Q: The target is a bacterial polymerase nucleotidyl transferase domain-containing protein: MSKQLDKSTVLNYLKAHTKEFQERYSVEKIGLFGSYAKDTATPDSDIDIFVKMKPSLFDMVAIKEQIEHDLNKKVDIIREHKNIKPLFLQMIQKDVIYVW

The starting design is a 94-residue minibinder: SRHFKKEVIKQAYKILKAFVSPKDKKGFDAFFKSAEDFLNQDKKEARKNLDEILSKLGDLADTFSKADLSKEDKKDIKLMLKDIKEVFLLAAFN

The predicted pose of the binder on its target:
């Protein structure tokens, strides 16, 4: 029986990989939001990641799949941009925890 | 891999749909359906259809270039469309 992935495990993973993400994918800022950040995640919950980085589709998918592989959970990666709908951005900022 | 290319196209759809006006939505969705169909082709068929999908990508690029969007958003979109072009080239030649 695999243990339930929790907020602290996800945050520690992101912290441990901050330098790699910066150097390999040019990530400027990375945070956790959604159910994992709120400590309400279930086994069916996706990990919601908010990033500031260049608009590279290849790098975003590479990051997503690396986290999915390492944590065995589906990841939804959202790139910060100026025209995020205000209500959606407000929802993210309410619970986002930036790792760096 | 074919999985990775498809994931790039899926991520592109998720991001780019936020910039699409209602009047352009049908054409936008049709392009991404064509992109998925293209990625399901084997290499030989993809090579034959490459010019057609690149032409459709050009039409999409024209739509975004004329849209009421900021210069910064248009620049980001252009870079992402370039990645989509690279996916098609990889599918046809790799």

Where do they meet?

A: Binder helices 1 and 4 cover a hydrophobic patch formed by the target's Pro55, Leu57, Phe58, Met60 and Val61. Around it lie polar target residues, including Lys64, Glu65, Arg79, His81, Lys82 and Asn83. All structures and binding effects here are computed, and none has been tested experimentally.

Q: Binder Phe4 touches the target's Phe58 and Val61, Ile15 its Met60, and Phe19 its His81. Asp83 lies against target Leu57 and Phe58, hydrogen-bonding to the Leu57 backbone. What comes of Phe4→Ile, Ile15→Tyr, Phe19→His and Asp83→Met?

A: This variant is a far poorer predicted binder, so the starting design remains the incumbent, the best so far. No reliable binding arrangement emerges. Methionine cannot keep aspartate's backbone bond, but any of the replacements could contribute.

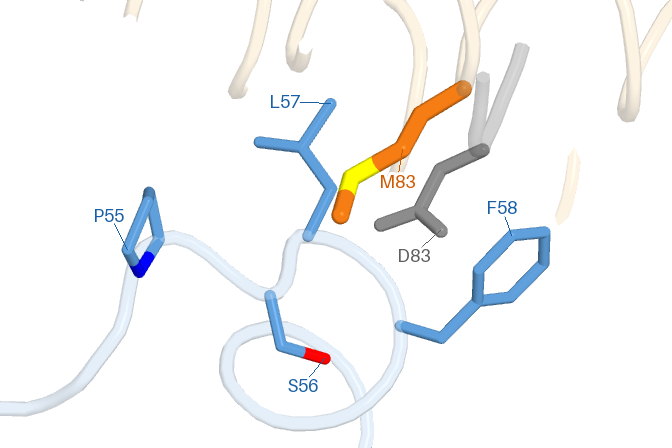
Binder Asp83→Met beside target Pro55, Ser56, Leu57 and Phe58, with the old side chain gray, the new one orange and target residues blue. Dashes in these pictures mark polar contacts in a single prediction; the text counts only contacts that most of the models share.

Q: What about His3→Tyr, Ala12→Ile, Glu72→Gln and Asp73→Tyr? In order, the originals hydrogen-bond to the target's Glu65, touch its Leu57, form a salt bridge with its Lys82 and hydrogen-bond to its Asn83.

A: The variant underperforms badly in silico and cannot be placed with confidence. Lost polar pairings or crowding at position 12 may be responsible.

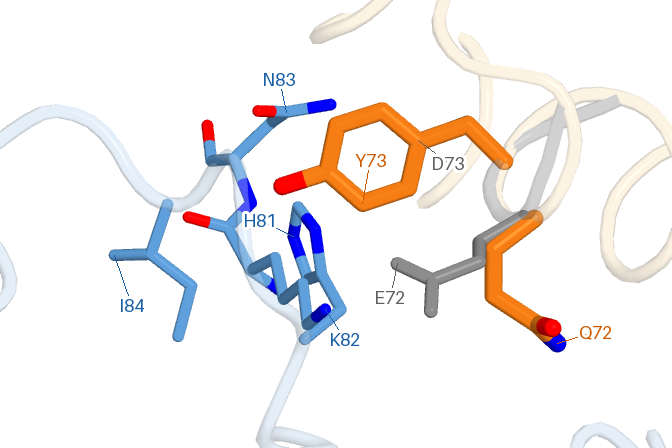
Binder Asp73→Tyr and Glu72→Gln, overlaid on the incumbent's pose near target His81, Lys82 and Asn83.

Q: Gln11 touches target Val61 and hydrogen-bonds to the backbone of target Ile77. How does Gln11→Phe fare with Asp83→Phe, beside target Leu57?

A: It is a much poorer predicted binder, with no dependable pose. Phenylalanine's ring can make neither backbone bond, which plausibly outweighs its added hydrophobic surface.

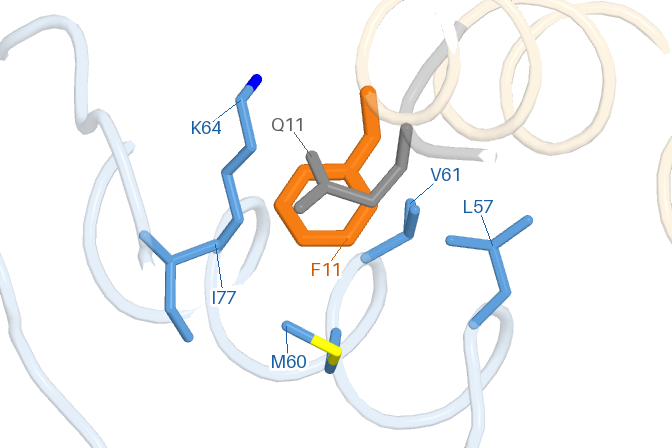
Binder Gln11→Phe among target Leu57, Met60, Val61, Lys64 and Ile77.

Q: Binder Asp76 touches target Pro55 and pairs with target Arg79, while Glu86 rests on target Phe58. What do Asp76→Ala and Glu86→Tyr do?

A: Together they underperform in silico. Ala76 and Tyr86 keep the packing, and the binder gains contacts with target Asn83. The salt bridge to Arg79 disappears, however, and is a likely cost.

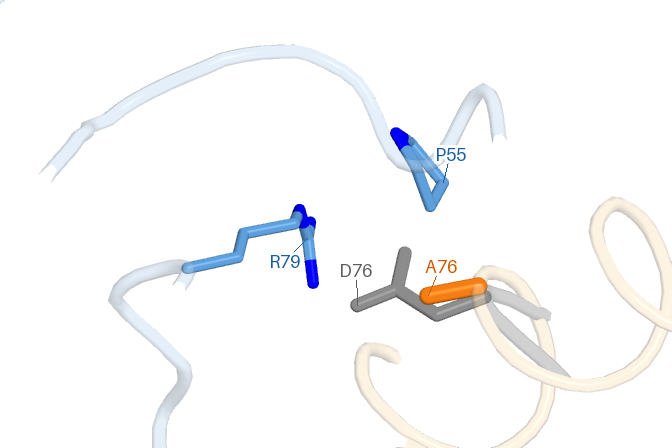
Binder Asp76→Ala beside target Pro55 and Arg79.

Q: And Phe4→Asn, Ala12→Leu, Asp76→Met and Met80→Phe? Between them, the old residues contact target Pro55, Leu57, Phe58, Val61 and Arg79.

A: Predicted binding is far poorer, and the binder's position is uncertain. Removing a ring from the hydrophobic patch while adding bulk around target Leu57 may spoil the fit.

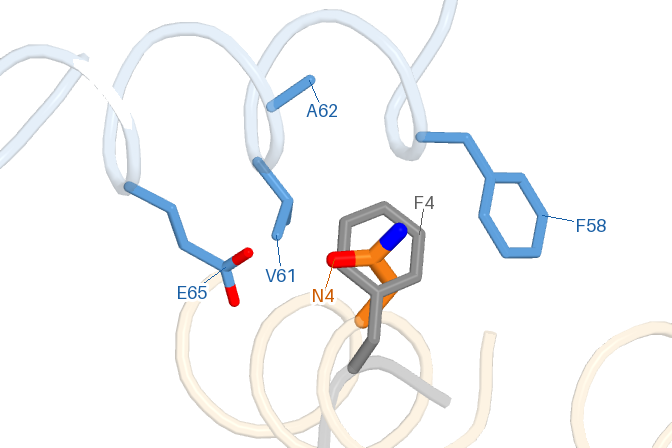
Binder Phe4→Asn near target Phe58, Val61, Ala62 and Glu65.

Q: Ile15 sits on target Met60, and Leu79 on target Pro55. What follows from Ile15→Phe and Leu79→Ile?

A: The result is a poorer predicted binder. Ile79 still reaches Pro55, but Phe15 leaves Met60 and only grazes target Arg79, suggesting that the ring fits this spot badly.

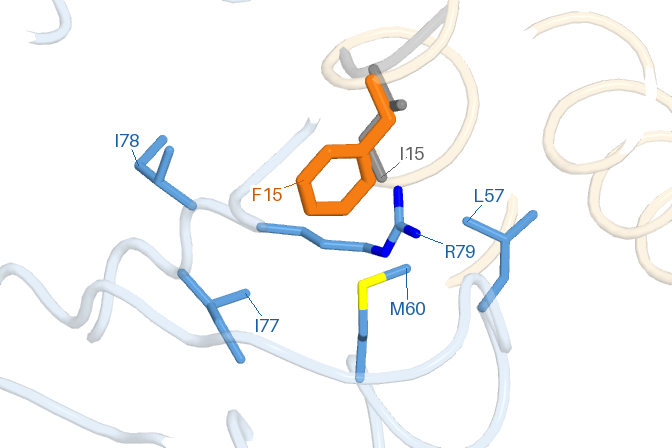
Binder Ile15→Phe near target Leu57, Met60 and Arg79.

Q: Glu7 pairs with target Lys64 but lies near the like-charged target Glu65, and the loop residue Ser70 skims target Asn83. What if Glu7→Trp and Ser70→Gln join Ile15→Phe and Asp76→Asn, at the contacts with target Met60 and Arg79?

A: That variant underperforms by a wide margin in silico. Its contacts cannot be trusted, though giving up the acidic partners of Lys64 and Arg79 could matter.

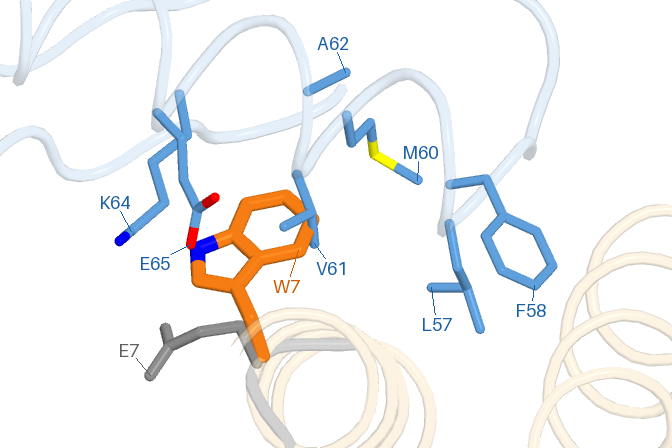
Binder Glu7→Trp, overlaid on the incumbent's pose near target Val61, Lys64 and Glu65.

Q: How about Pro22→Glu, Asp51→Glu, Gly58→Asp and Asp73→Ser? Of these binder residues, only Asp73 has a steady partner, target Asn83.

A: This is a poorer predicted binder. Ser73 hardly reaches Asn83 here, but the other replacements might disturb the binder's own helices, so the cause is unresolved.

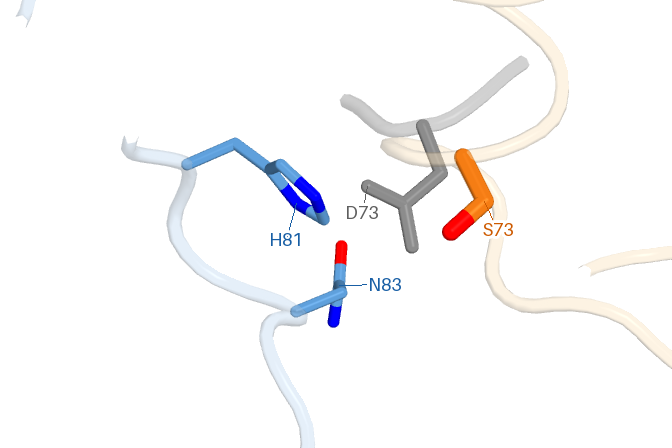
Binder Asp73→Ser beside target His81 and Asn83.

Q: Glu72 pairs with target Lys82, and Asp83 bonds to the backbone of target Leu57. What happens with Glu72→Gln and Asp83→Leu?

A: The variant heavily underperforms in silico, without a credible pose. Every hydrophobic replacement of Asp83 has accompanied a large loss, hinting that its backbone bond matters, although none is tested alone.

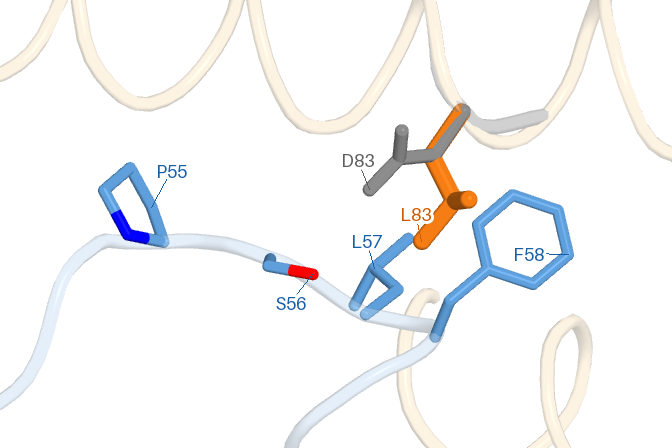
Binder Asp83→Leu, overlaid on the incumbent's pose near target Pro55, Ser56, Leu57 and Phe58.

Q: Ile15 touches target Met60, and Glu86 target Phe58. What about Ile15→Glu and Glu86→Lys?

A: This is a better predicted binder and becomes the incumbent, carrying both replacements forward. Glu15 lies against target Leu57 and Met60 and forms a salt bridge with target Arg79, while Lys86 stays on Phe58. Binder Gln11 packs more broadly, although binder Asp76 loses its own bridge to Arg79 and Phe19 leaves target His81. Glutamate probably suits this boundary because its carbons cover hydrophobic surface while its charge reaches the arginine. Lys86 may also contribute.

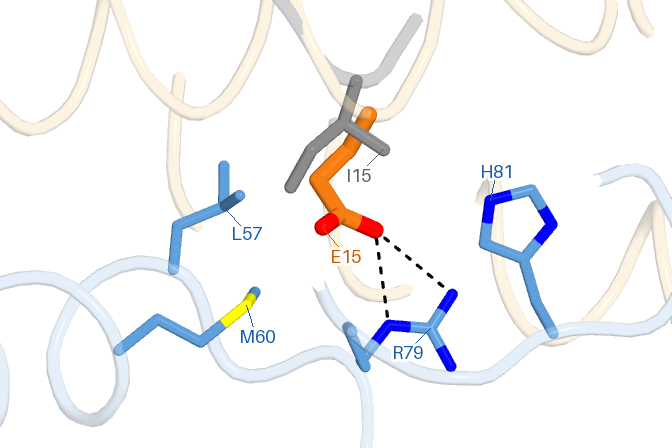
Binder Ile15→Glu among target Leu57, Met60, Arg79 and His81.

Q: From there, what do Glu15→Pro, Asp73→Gly, Lys86→Glu and Leu90→Arg give? Glu15 holds target Arg79, Asp73 now only brushes target Lys82 and Asn83, and the other two touch target Phe58.

A: They give a far poorer predicted binder. Pro15 has no lasting target contact and binder Met80 leaves target Pro55, though Glu86 and Arg90 remain on Phe58 and binder Asp76 regains Arg79. Proline and glycine both tend to destabilize helices, which may explain the loss.

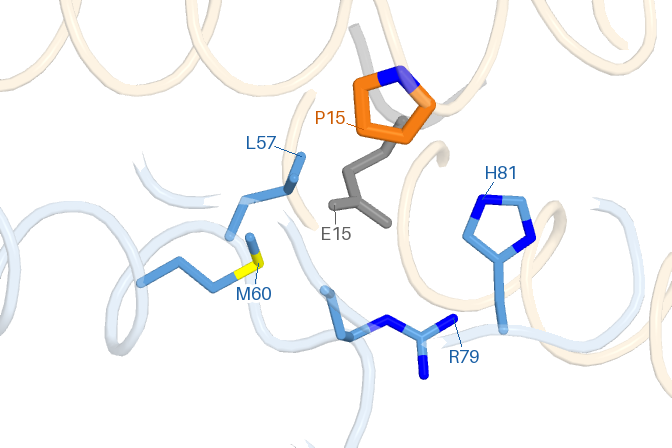
Binder Glu15→Pro near target Leu57, Met60, Arg79 and His81.

Q: What of Gln11→Met, Ala12→Gly, Glu15→Ser and Lys86→Glu? The originals all touch the hydrophobic patch, with Gln11 also bonding to target Ile77 and Glu15 to target Arg79.

A: Predicted binding is about level, so the incumbent stays. Met11 lies across target Leu57, Met60, Val61 and Ile77, while Gly12 and Ser15 make only faint contact. Binder Asp76 recovers Arg79, Phe19 returns to target His81, and Ile84 reaches Leu57. These gains may offset the lost polar bonds.

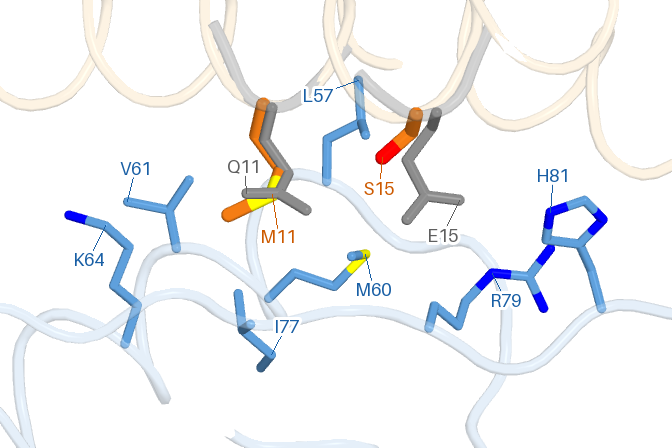
Binder Gln11→Met and Glu15→Ser near target Leu57, Met60, Val61, Ile77 and Arg79.

Q: Phe4 covers target Phe58 and Val61, and Lys14 pairs with the target's Asp76. Binder Asp73 skims target Lys82 and Asn83, and the binder's own Asp76 touches target Pro55. How do Phe4→Thr, Lys14→Ile, Asp73→His and Asp76→Asn fare?

A: They underperform the incumbent in silico. Thr4 trades the hydrophobic patch for a hydrogen bond to target Glu65, which binder His3 releases. His73 touches Asn83 and Asn76 keeps Pro55, but the salt bridges from binder positions 14 and 72 vanish. Lost aromatic packing and charge pairing are both plausible causes.

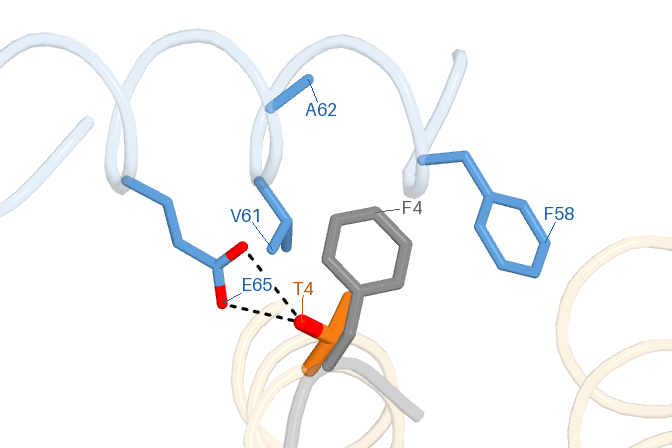
Binder Phe4→Thr near target Phe58, Val61, Ala62 and Glu65.

Q: His3 hydrogen-bonds to target Glu65, Ala12 touches target Leu57, and Phe19 rests on target Asn83, which Asp73 grazes. What comes of His3→Arg, Ala12→Gly, Phe19→Tyr and Asp73→Ser?

A: This variant outperforms in silico, and all four replacements pass into the new incumbent. Arg3 forms a salt bridge with Glu65, Tyr19 hydrogen-bonds to target Arg79 and His81, and Ser73 hydrogen-bonds to Asn83. Gly12 scarcely meets Leu57, but binder Ile84 now reaches it, and binder Asp76 again pairs with Arg79. Better polar pairing around the patch probably helps, though no single replacement can take the credit.

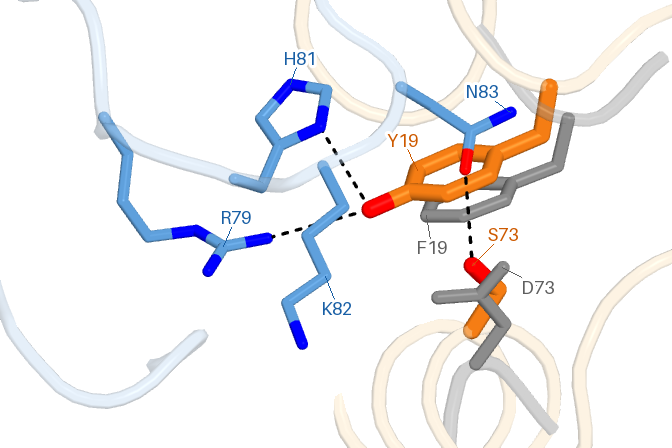
Binder Phe19→Tyr and Asp73→Ser beside target Arg79, His81, Lys82 and Asn83.

Q: Glu7 touches target Val61 and pairs with target Lys64, still close to target Glu65, while binder Ile53 has no regular target contact. What do Glu7→Arg and Ile53→Gln change?

A: Predicted binding is essentially unchanged, and neither is kept. Arg7 bridges to target Glu65 and Glu68 but sits near the positive Lys64. With mixed charges on this surface, the reversal seems to exchange one repulsion for another.

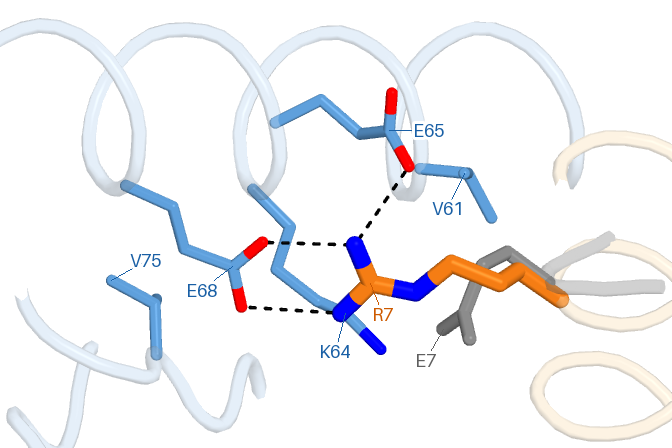
Binder Glu7→Arg near target Val61, Lys64, Glu65 and Glu68.

Q: Val8 nestles against target Leu57, Phe58 and Val61. Tyr19 bonds to the target's Arg79 and His81, Ser73 bonds to its Asn83, and Lys86 touches its Phe58. What about Val8→Phe, Tyr19→His, Ser73→Gln and Lys86→Ile?

A: They make a poorer predicted binder. Gln73 and Ile86 keep their partners, but Phe8 loses Val61 and His19 lacks tyrosine's hydrogen bonds. Binder Glu7 also leaves Val61, and Leu90 leaves Phe58. The bulk at position 8 may shift the packing, compounding the lost bonds.

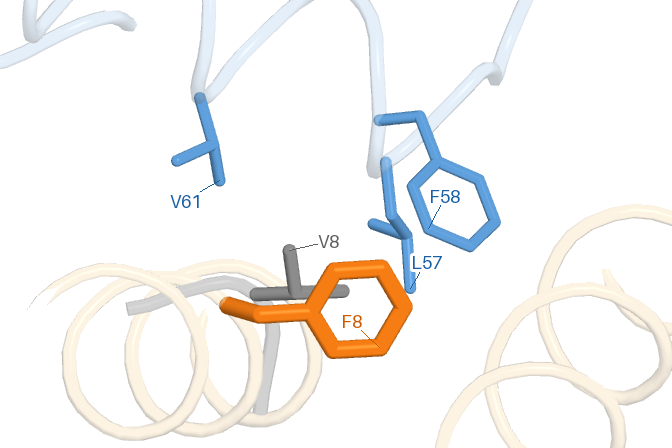
Binder Val8→Phe against target Leu57, Phe58 and Val61.

Q: Which design comes out best overall?

A: The one carrying His3→Arg, Ala12→Gly, Ile15→Glu, Phe19→Tyr, Asp73→Ser and Glu86→Lys. It is a far better predicted binder than the start, with a confidently modelled interface: SRRFKKEVIKQGYKELKAYVSPKDKKGFDAFFKSAEDFLNQDKKEARKNLDEILSKLGDLADTFSKADLSKESKKDIKLMLKDIKKVFLLAAFN

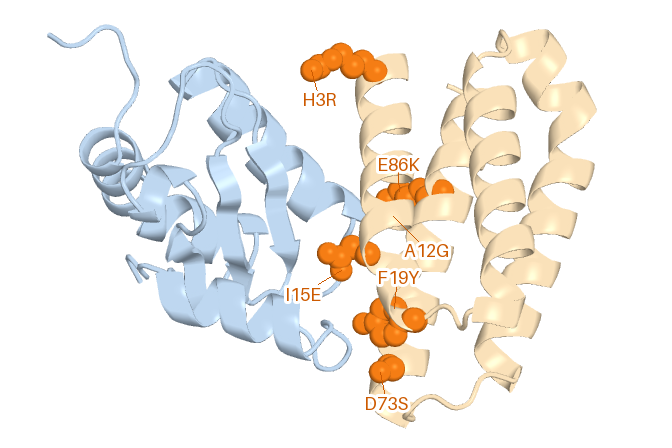
The final complex, with the target pale blue, the binder pale orange and side chains that differ from the start as orange spheres.

Q: What does this target want from a binder?

A: The predictions favor a snug hydrophobic center. Binder Phe4, Val8, Leu79, Met80, Ile84, Val87 and Leu90 cover the target's Pro55, Leu57, Phe58 and Val61. Binder Asp83 and Gln11 add hydrogen bonds to the target backbone, although methionine at 11 is tolerated in one combination.

Around that center, they favor complementary polar side chains. Binder Glu15, Tyr19 and Asp76 converge on target Arg79, while Arg3, Lys14, Glu72 and Ser73 meet the target's Glu65, Asp76, Lys82 and Asn83, respectively. Binder position 7 appears to accept either charge.

They disfavor hydrophobic residues at binder position 83, small polar ones at 4, aromatic rings at 8, 11 or 15, proline at 15, and leaving target Arg79 without an acidic partner. Because every variant combines replacements, each of these preferences is an inference.